# Designing a minibinder for 8-oxo-dGTP diphosphatase

The target is 8-oxo-dGTP diphosphatase from Sporomusa.

Target sequence: MKEVVAGLIKKNNKLLITRRTFPPELNGKWEFPGGKIEKNETPQQGLEREIFEELSMRVCAREHFMSVRHQHSRGPINLLFYWAEWVEGDAVLTDHDMFAWVDIHELNQYDLAPADAAVAQSLQIVSE

Starting binder sequence: SDETMEGENGLKVTLSKDGNLEISYKDMLTLTMTKDDFKTDAKVLGGDVDDEEVLDKAFKKYAKSSVYISDLLAKELQQ

Backbone model:
């Protein structure tokens, strides 16, 4: 089973989401950014590395928020969502075509990928 | 011991006696949050939850509210 980490990256009480350009079935879907966890790293280390590689941004990973197991057409994926704090850097888009810093209560205005939509709904419920 | 609540569109919420919350939509998507995760999440989102009884109540309320995870998720999963 593939393990992926994604970050709930906070800056000024807003969260970072990015819009995908691939694969074709996810083109235009928004997500919390992250990537695959490599063999010799913790989820937090993987998140910090992936965010720097993808967005040229430094973040400090914190605690686990929740996990999502998703039966994807390409096989099951275990997504680990972690809190993170923005440290420095503006997002530099490479594989994504847009980004946004979004208040939790406004996340439902974005066309999030299925797993990320579920996480966004959980965030809104926990915040109440 | 375990409590299961069903929502619309095949959504299930299970609160285990051990404190794990599981939210599932059929066989496609399963979300898990532990009680420790919830405690941390509540603090991050602006709460200061010091009392274990208050925390337990809030977690159970969150579990019950989770059956309303929206039709948006059902739409996304039926592509």
């Amino acid at each position: 089973m593939k393990e992926v980490v994604a970050g709930l990256i906070k800056k000024n009480n807003k969260l970072l989401i990015t819009r995908r350009t691939f694969p074709p079935e996810l083109n235009g879907k928004w997500e919390f950014p992250g990537g695959k966890i490599e063999k010799n790293e913790t989820p937090q280390q993987g998140l910090e590395r992936e965010i720097f590689e993808e967005l040229s941004m430094r973040v400090c990973a914190r605690e686990h928020f929740m996990s999502v197991r998703h039966q994807h057409s390409r096989g099951p994926i275990n997504l680990l969502f972690y809190w993170a704090e923005w440290v420095e850097g503006d997002a530099v888009l490479t594989d994504h075509d847009m980004f946004a810093w979004v208040d939790i209560h406004e996340l439902n205005q974005y066309d999030l990928a299925p797993a990320d939509a579920a996480v966004a709904q959980s965030l809104q419920i926990v915040s109440e | 011991s375990d409590e299961t609540m069903e929502g619309e569109n095949g959504l299930k919420v299970t609160l285990s006696k051990d404190g794990n919350l599981e939210i599932s939509y059929k066989d496609m998507l399963t979300l898990t949050m532990t009680k420790d995760d919830f405690k941390t999440d509540a603090k991050v989102l602006g709460g200061d939850v010091d009392d274990e009884e208050v925390l337990d109540k809030a977690f159970k309320k969150y579990a019950k509210s989770s059956v309303y995870i929206s039709d948006l998720l059902a739409k996304e999963l039926q592509q």

All structures and outcomes here are computed predictions, unverified by measurement.

## The binder's pairing strand and helices

Could L31F+L45F+S70K give the binder a tighter hold on the target?

No, a looser hold is predicted than for the starting design, which remains the baseline, the best design so far. Originally, binder Leu31 rests against target Met66, Val68 and Ala118, binder Leu45 meets target Trp83, Val126 and Ser127, and binder Ser70 has a backbone hydrogen bond with target Gln121. The variant cannot be placed reliably, so crowding by the new rings is only a possibility.

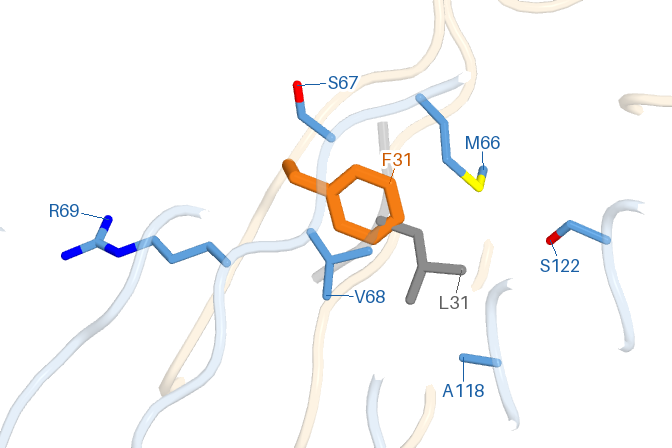
L31F overlaid on the baseline pose near target Met66, Val68 and Ala118, with the old side chain gray, the new one orange and target residues blue. These views use one predicted model apiece and draw its polar contacts as dashes; the text counts only contacts that most of the models share.

Is the interaction with the target likely to be reinforced by T32A+D37N+Y68L?

No, it is likely undermined. In the baseline, binder Thr32 pairs backbone to backbone with target Ser67, binder Asp37 hydrogen-bonds to target His64, and binder Tyr68 grazes target Gln121. Losing the charge beside the histidine may matter, but the new contacts are uncertain and no mutation is isolated.

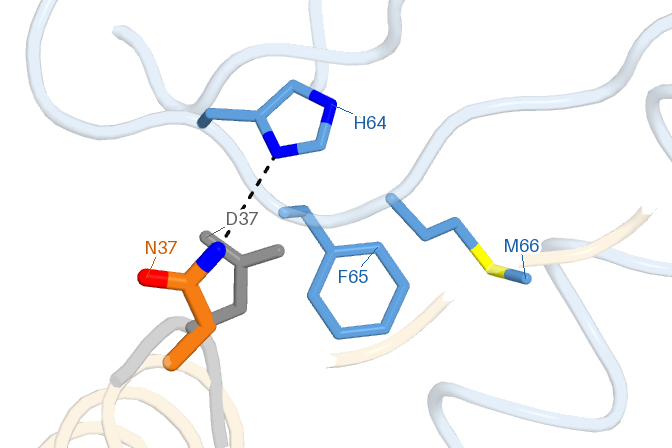
D37N beside target His64, Phe65 and Met66.

Might the Y62F variant be expected to bind the target more poorly?

No; predicted binding is similar, and the baseline stays. Either ring at position 62, in the binder's second helix, lies against target Ile125 and Val126. This suggests that the tyrosine hydroxyl adds little at this nonpolar patch.

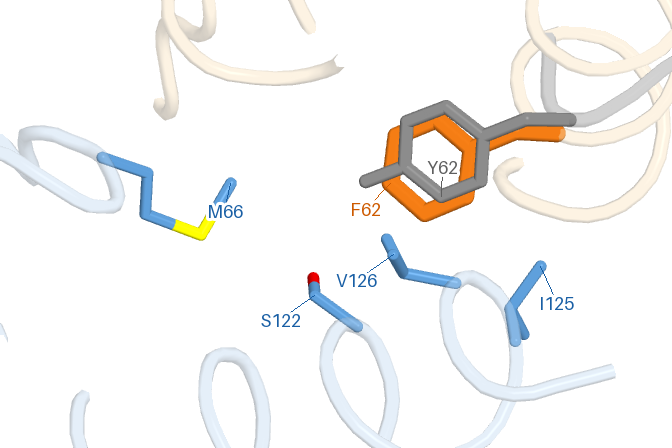
Y62F with target Ser122, Ile125 and Val126.

What is the predicted effect of F38V+V44A+I69M on complex formation?

Complex formation is predicted to be disfavoured. Binder Phe38, Val44 and Ile69 originally touch target Val126, Trp83 and Gln121, respectively. Shrinking the first two could leave hydrophobic surface uncovered, though without a dependable structure their effect cannot be separated from that of the methionine.

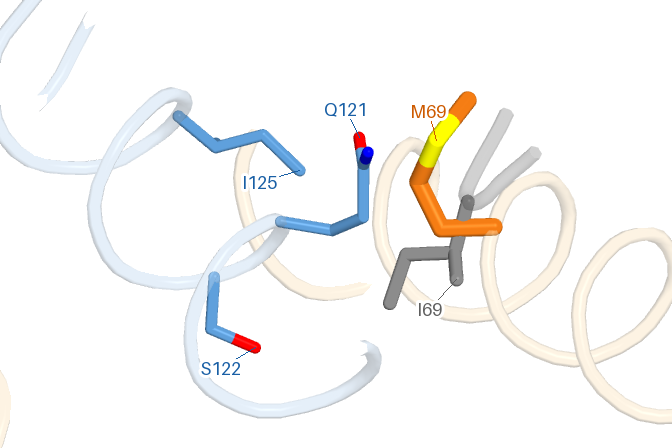
I69M near target Gln121, Ser122 and Ile125.

Could L31F+D41K+L72F weaken the interaction with the target?

Yes, weakening is predicted. The mutations enlarge binder Leu31 beside target Met66 and Val68, reverse the charge of binder Asp41, which hydrogen-bonds to target Trp83, and enlarge binder Leu72 at the fringe. Lysine cannot accept a hydrogen bond from tryptophan, which is one possible cost, but the variant's placement is unresolved.

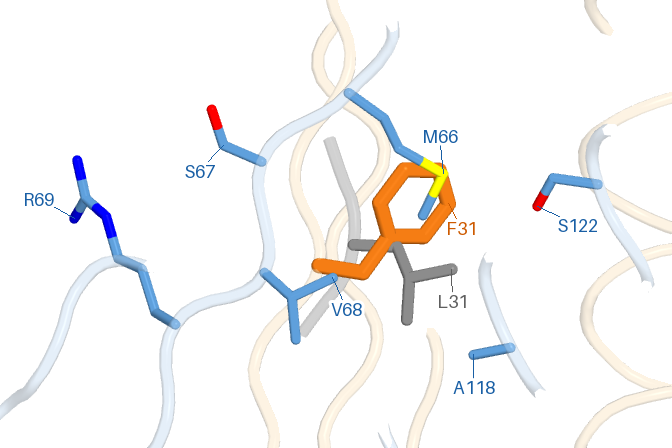
L31F among target Met66, Val68, Ala118 and Ser122.

## The strand beside target His70 and Gln71

Could L29V give the binder a tighter hold on the target?

No, the modelled hold is looser. Binder Leu29 reaches from the pairing strand to target His70 and Ala115. Valine generally suits strands, but it is shorter and may fail to span this gap. That remains an inference, since no trustworthy arrangement emerges for the variant.

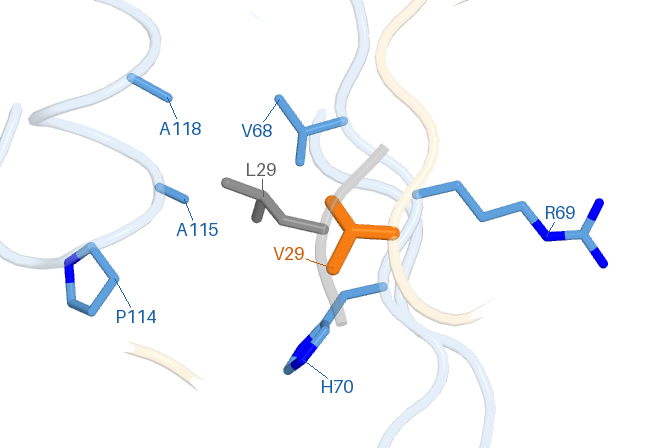
L29V facing target Val68, His70 and Ala115.

Is M28Q+L29F+T30L likely to reinforce the interaction?

No, it is predicted to undermine it. Binder Met28 and Thr30 pair with the backbone of target Gln71 and Arg69, on either side of binder Leu29. Such bonds need no particular side chain, but a rigid ring between them might disturb the alignment. The new geometry is too uncertain to tell.

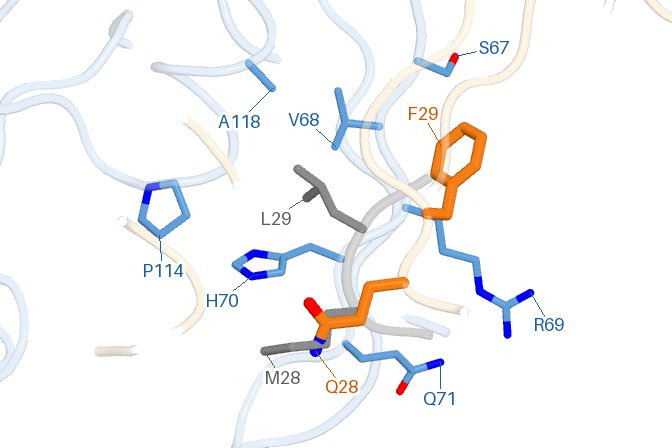
L29F and M28Q superimposed on the baseline pose near target Arg69, His70 and Gln71.

Might the M28L variant be expected to bind more poorly?

No; it is predicted to bind better, and it becomes the baseline. Binder Leu28 keeps the backbone pairing with target Gln71, while binder Val44 loses a backbone hydrogen bond to target Lys10. These contacts do not explain the gain, although the less flexible leucine might steady the strand.

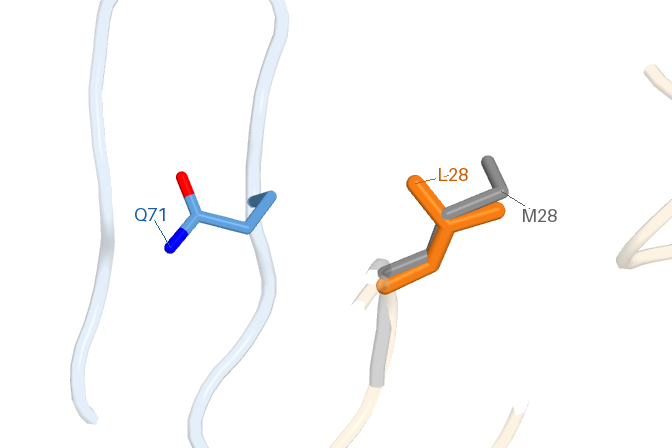
M28L next to target Gln71.

How is L29V+V44L+L72A predicted to affect complex formation?

Complex formation is predicted to be strongly disfavoured. In the new baseline, binder Leu29 contacts target Val68, His70 and Ala115, binder Val44 contacts target Lys10 and Trp83, and binder Leu72 hardly reaches the target. The variant has no clear docking position. L29V is already unfavourable alone in the starting design, but the other mutations may add to the loss.

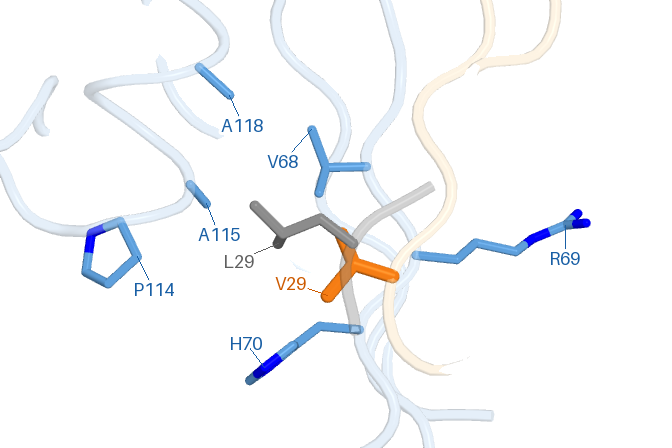
L29V with target Val68, His70, Pro114 and Ala115.

## Around target His64, Phe65 and Met66

Could D41N weaken the interaction with the target?

Unlikely; it is expected to stay similar, so the baseline is unchanged. Like aspartate, binder Asn41 leans on target Phe65 and hydrogen-bonds to target Trp83, suggesting that the charge is dispensable. Its amide can also donate a hydrogen bond, and it gains one to the backbone of target Phe65, with no evident benefit.

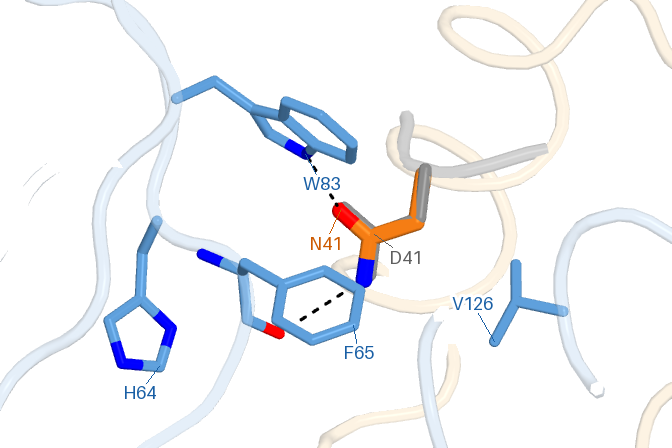
D41N beside target Phe65 and Trp83.

Could D37Q+Y62W+Y68F tighten the binder's hold?

No, a far looser hold is predicted. Binder Asp37 gives up its charge beside target His64, and binder Tyr62, which in this baseline hydrogen-bonds to target Ser122 and covers target Ile125 and Val126, becomes bulkier. Binder Tyr68, linked to target Gln121 by a backbone hydrogen bond, loses its hydroxyl. Charge loss or crowding could be responsible, but no reliable complex is available to distinguish them.

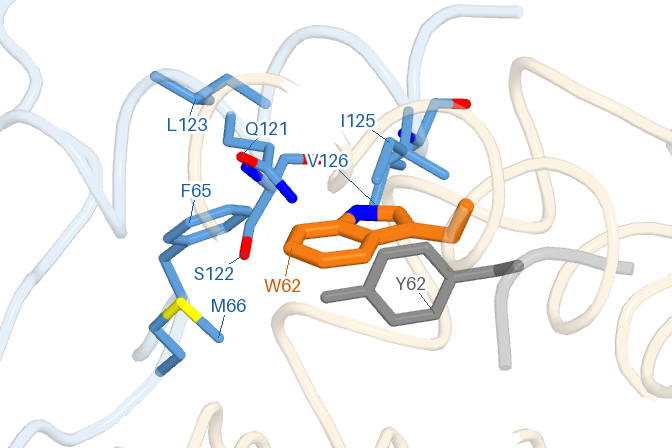
Y62W laid over the baseline pose near target Ser122, Ile125 and Val126.

Is the interaction likely to be reinforced by L31K?

No, it is predicted to be severely undermined. Binder Leu31 occupies a nonpolar patch formed by target Met66, Val68 and Ala118. The lysine variant cannot be positioned with confidence, but a plausible cause is the cost of taking a charge out of water with no partner to balance it.

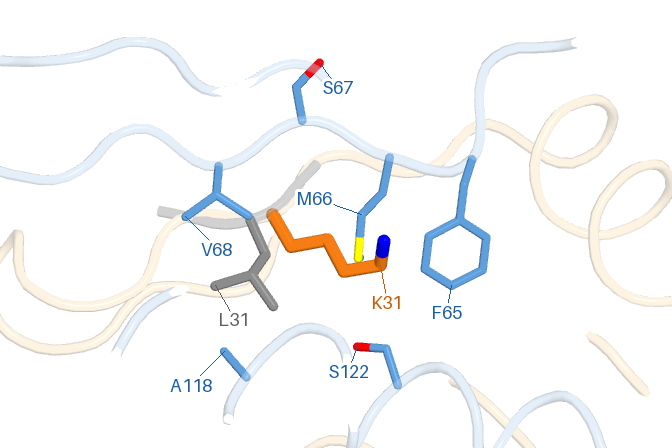
L31K overlaid on the baseline pose among target Met66, Val68 and Ala118.

Might the D37S variant be expected to bind more poorly?

Yes, much poorer binding is expected. Asp37, in the binder's first helix, hydrogen-bonds to target His64 and nestles against that residue and target Phe65. Serine's contacts are unknown, but it is shorter and uncharged, so reach, charge or both appear to matter here.

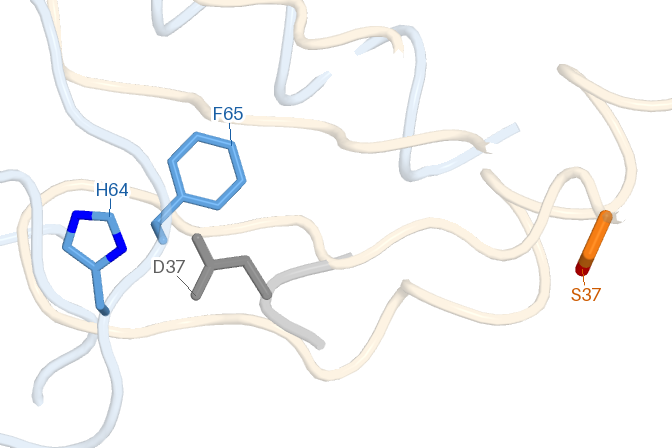
D37S placed on the baseline pose beside target His64 and Phe65.

What outcome is predicted for complex formation with D41P?

Complex formation is predicted to be disfavoured. Binder Pro41 touches target Phe65 and Val126 but lacks the aspartate's hydrogen bond to target Trp83. Binder Val44 and Leu45 also lose contact with that tryptophan, and binder Thr40 parts from target Glu63. Proline has no backbone NH and probably distorts the helix, spreading the effect to its neighbours.

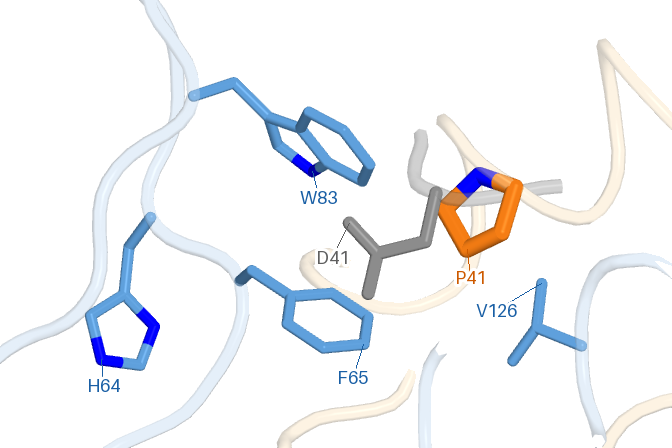
D41P with target Phe65, Trp83 and Val126.

## The hydrophobic contacts of the strand and first helix

Could L28I+L45T+S70D weaken the interaction?

Yes, it is predicted to weaken it greatly. Binder Leu28 and Ser70 make backbone hydrogen bonds with target Gln71 and Gln121, respectively, while binder Leu45 covers target Trp83, Val126 and Ser127. A small, polar threonine may suit that largely hydrophobic surface poorly, though the variant's binding mode is unclear and any of the mutations could contribute.

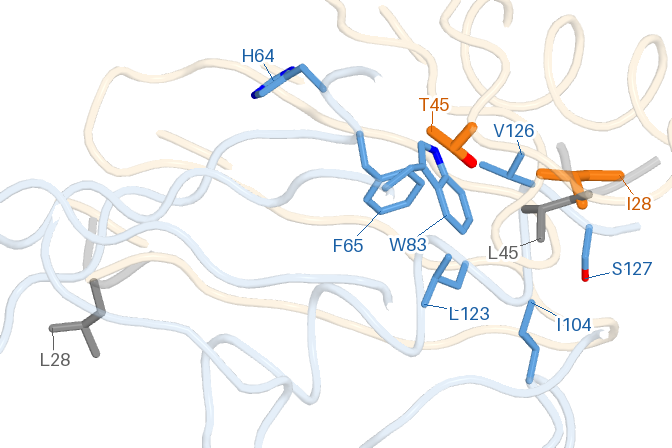
L45T and L28I on the baseline pose, with target Trp83, Val126 and Ser127 drawn.

Could L29M+D41N+A42M give the binder a tighter hold?

Yes, a tighter hold is predicted, and all three mutations join the baseline. Binder Met29 keeps leucine's contacts with target Val68, His70 and Ala115 and extends to target Pro114. Binder Asn41 again adds a bond to the backbone of target Phe65, while binder Met42, like the alanine, only brushes target Val126. Elsewhere, binder Leu72 gains contact with target Ala117. Since D41N alone changes little, the longer reach at position 29 is an attractive explanation, but it is not tested separately.

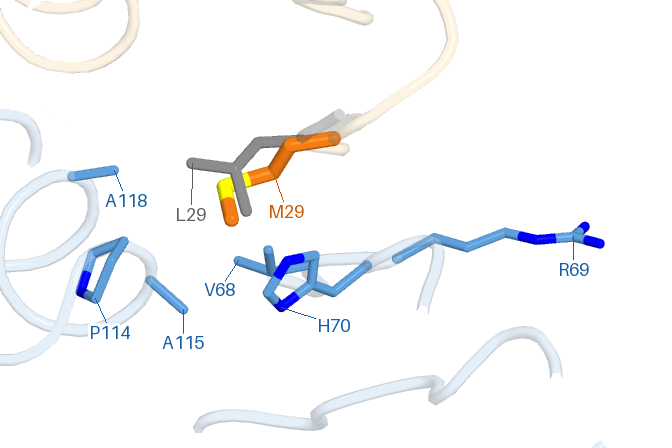
L29M facing target Val68, His70, Pro114 and Ala115.

## Along the target helix bearing Gln121

Is L31V+L45I+Y68F likely to reinforce the interaction?

No, it is expected to undermine it. Binder Val31 keeps target Met66 and Val68 but loses target Ala118, while binder Ile45 retains leucine's partners. Binder Ile69 and Leu77 separate from target Gln121 and Pro114, respectively. There are gains too: binder Phe68 and Ser70 form backbone hydrogen bonds with target Gln121, and binder Leu73 meets target Ala118. The lost packing may outweigh these additions.

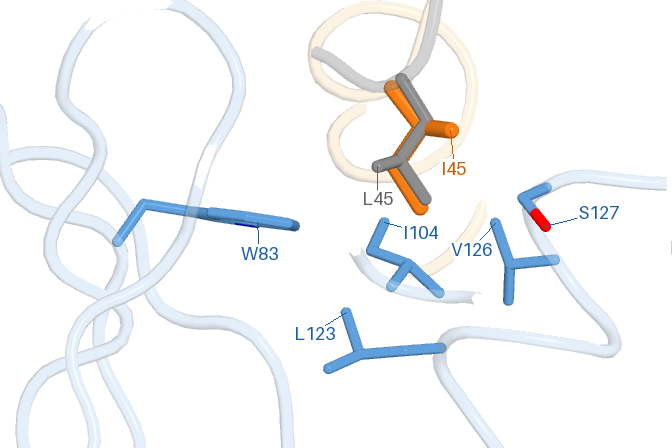
L45I near target Trp83, Val126 and Ser127.

Might the D37E+Y68G+I69L variant be expected to bind more poorly?

No; it is predicted to bind far better, and it becomes the baseline. Binder Glu37 preserves the charge and the hydrogen bond to target His64. Binder Gly68, like the tyrosine, scarcely meets target Gln121, and binder Leu69 keeps that glutamine but loses target Ile125. Binder Glu76 gains contact with target Ala117, while binder Tyr62 loses its bond to target Ser122. These modest shifts do not explain so large a gain. A longer acid or the removal of a little-used ring might let the helices settle better.

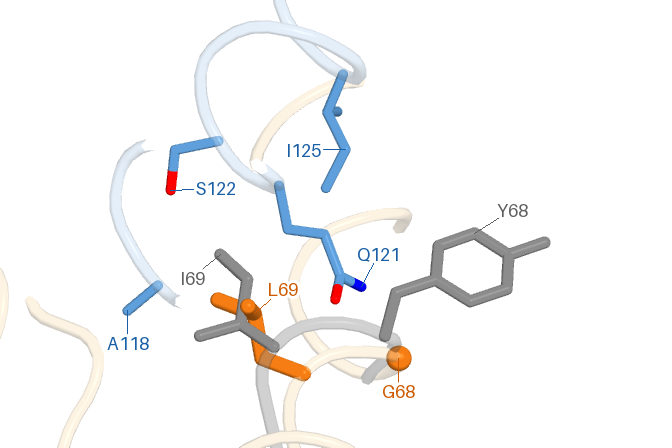
I69L and Y68G beside target Ala118, Gln121 and Ile125.

What is the predicted effect of L72Y on complex formation?

Complex formation is predicted to be disfavoured, so leucine stays. Binder Tyr72 lies against target Ala117 and Gln121 just as Leu72 does, so the contacts offer no explanation. The larger, more polar side chain may simply fit less comfortably.

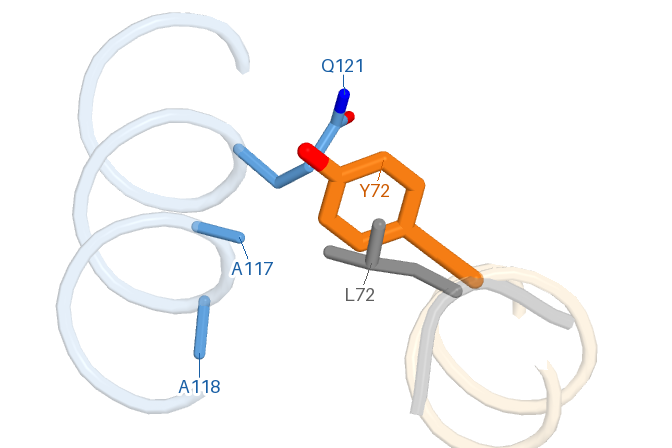
L72Y with target Ala117, Ala118 and Gln121.

## What this target wants from a binder

The best design carries M28L+L29M+D37E+D41N+A42M+Y68G+I69L and is predicted to bind far better than the start, with a confidently modelled interface.

Final binder sequence: SDETMEGENGLKVTLSKDGNLEISYKDLMTLTMTKDEFKTNMKVLGGDVDDEEVLDKAFKKYAKSSVGLSDLLAKELQQ

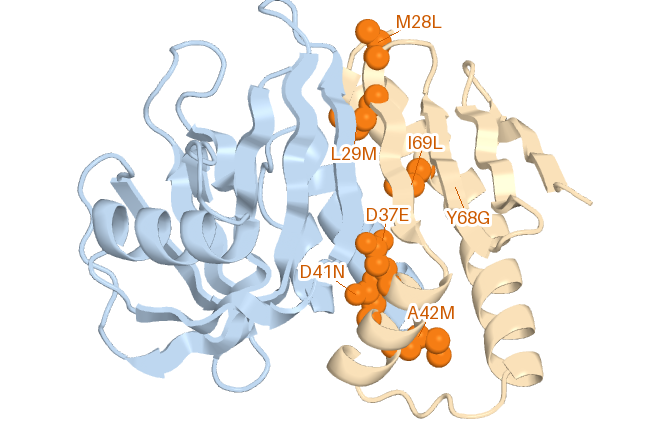
The whole final complex, with the target pale blue, the binder pale orange and side chains that differ from the start as orange spheres.

The predictions favour a strand whose backbone at binder positions 28, 30 and 32 pairs with target Gln71, Arg69 and Ser67. Leucine is preferred to methionine at 28. Binder position 29 appears to need a long, nonaromatic hydrophobic side chain, leucine or methionine, to reach target His70 and Ala115. Position 31 favours leucine against target Met66.

In the binder's first helix, the predictions favour an acid at 37 beside target His64, and aspartate or asparagine at 41 to hydrogen-bond with target Trp83. Binder Phe38, Val44 and Leu45 cover the patch around target Trp83 and Val126. In the second helix, tyrosine or phenylalanine at 62 serves against target Ile125 and Val126, and the best design sets leucines at 69 and 72 against target Gln121. Binder Met29, Glu37, Met42, Gly68 and Leu69 are supported only in combination.

The clearest things to avoid in the binder, each predicted to be unfavourable on its own, are valine at 29, lysine at 31, serine at 37, proline at 41 and tyrosine at 72.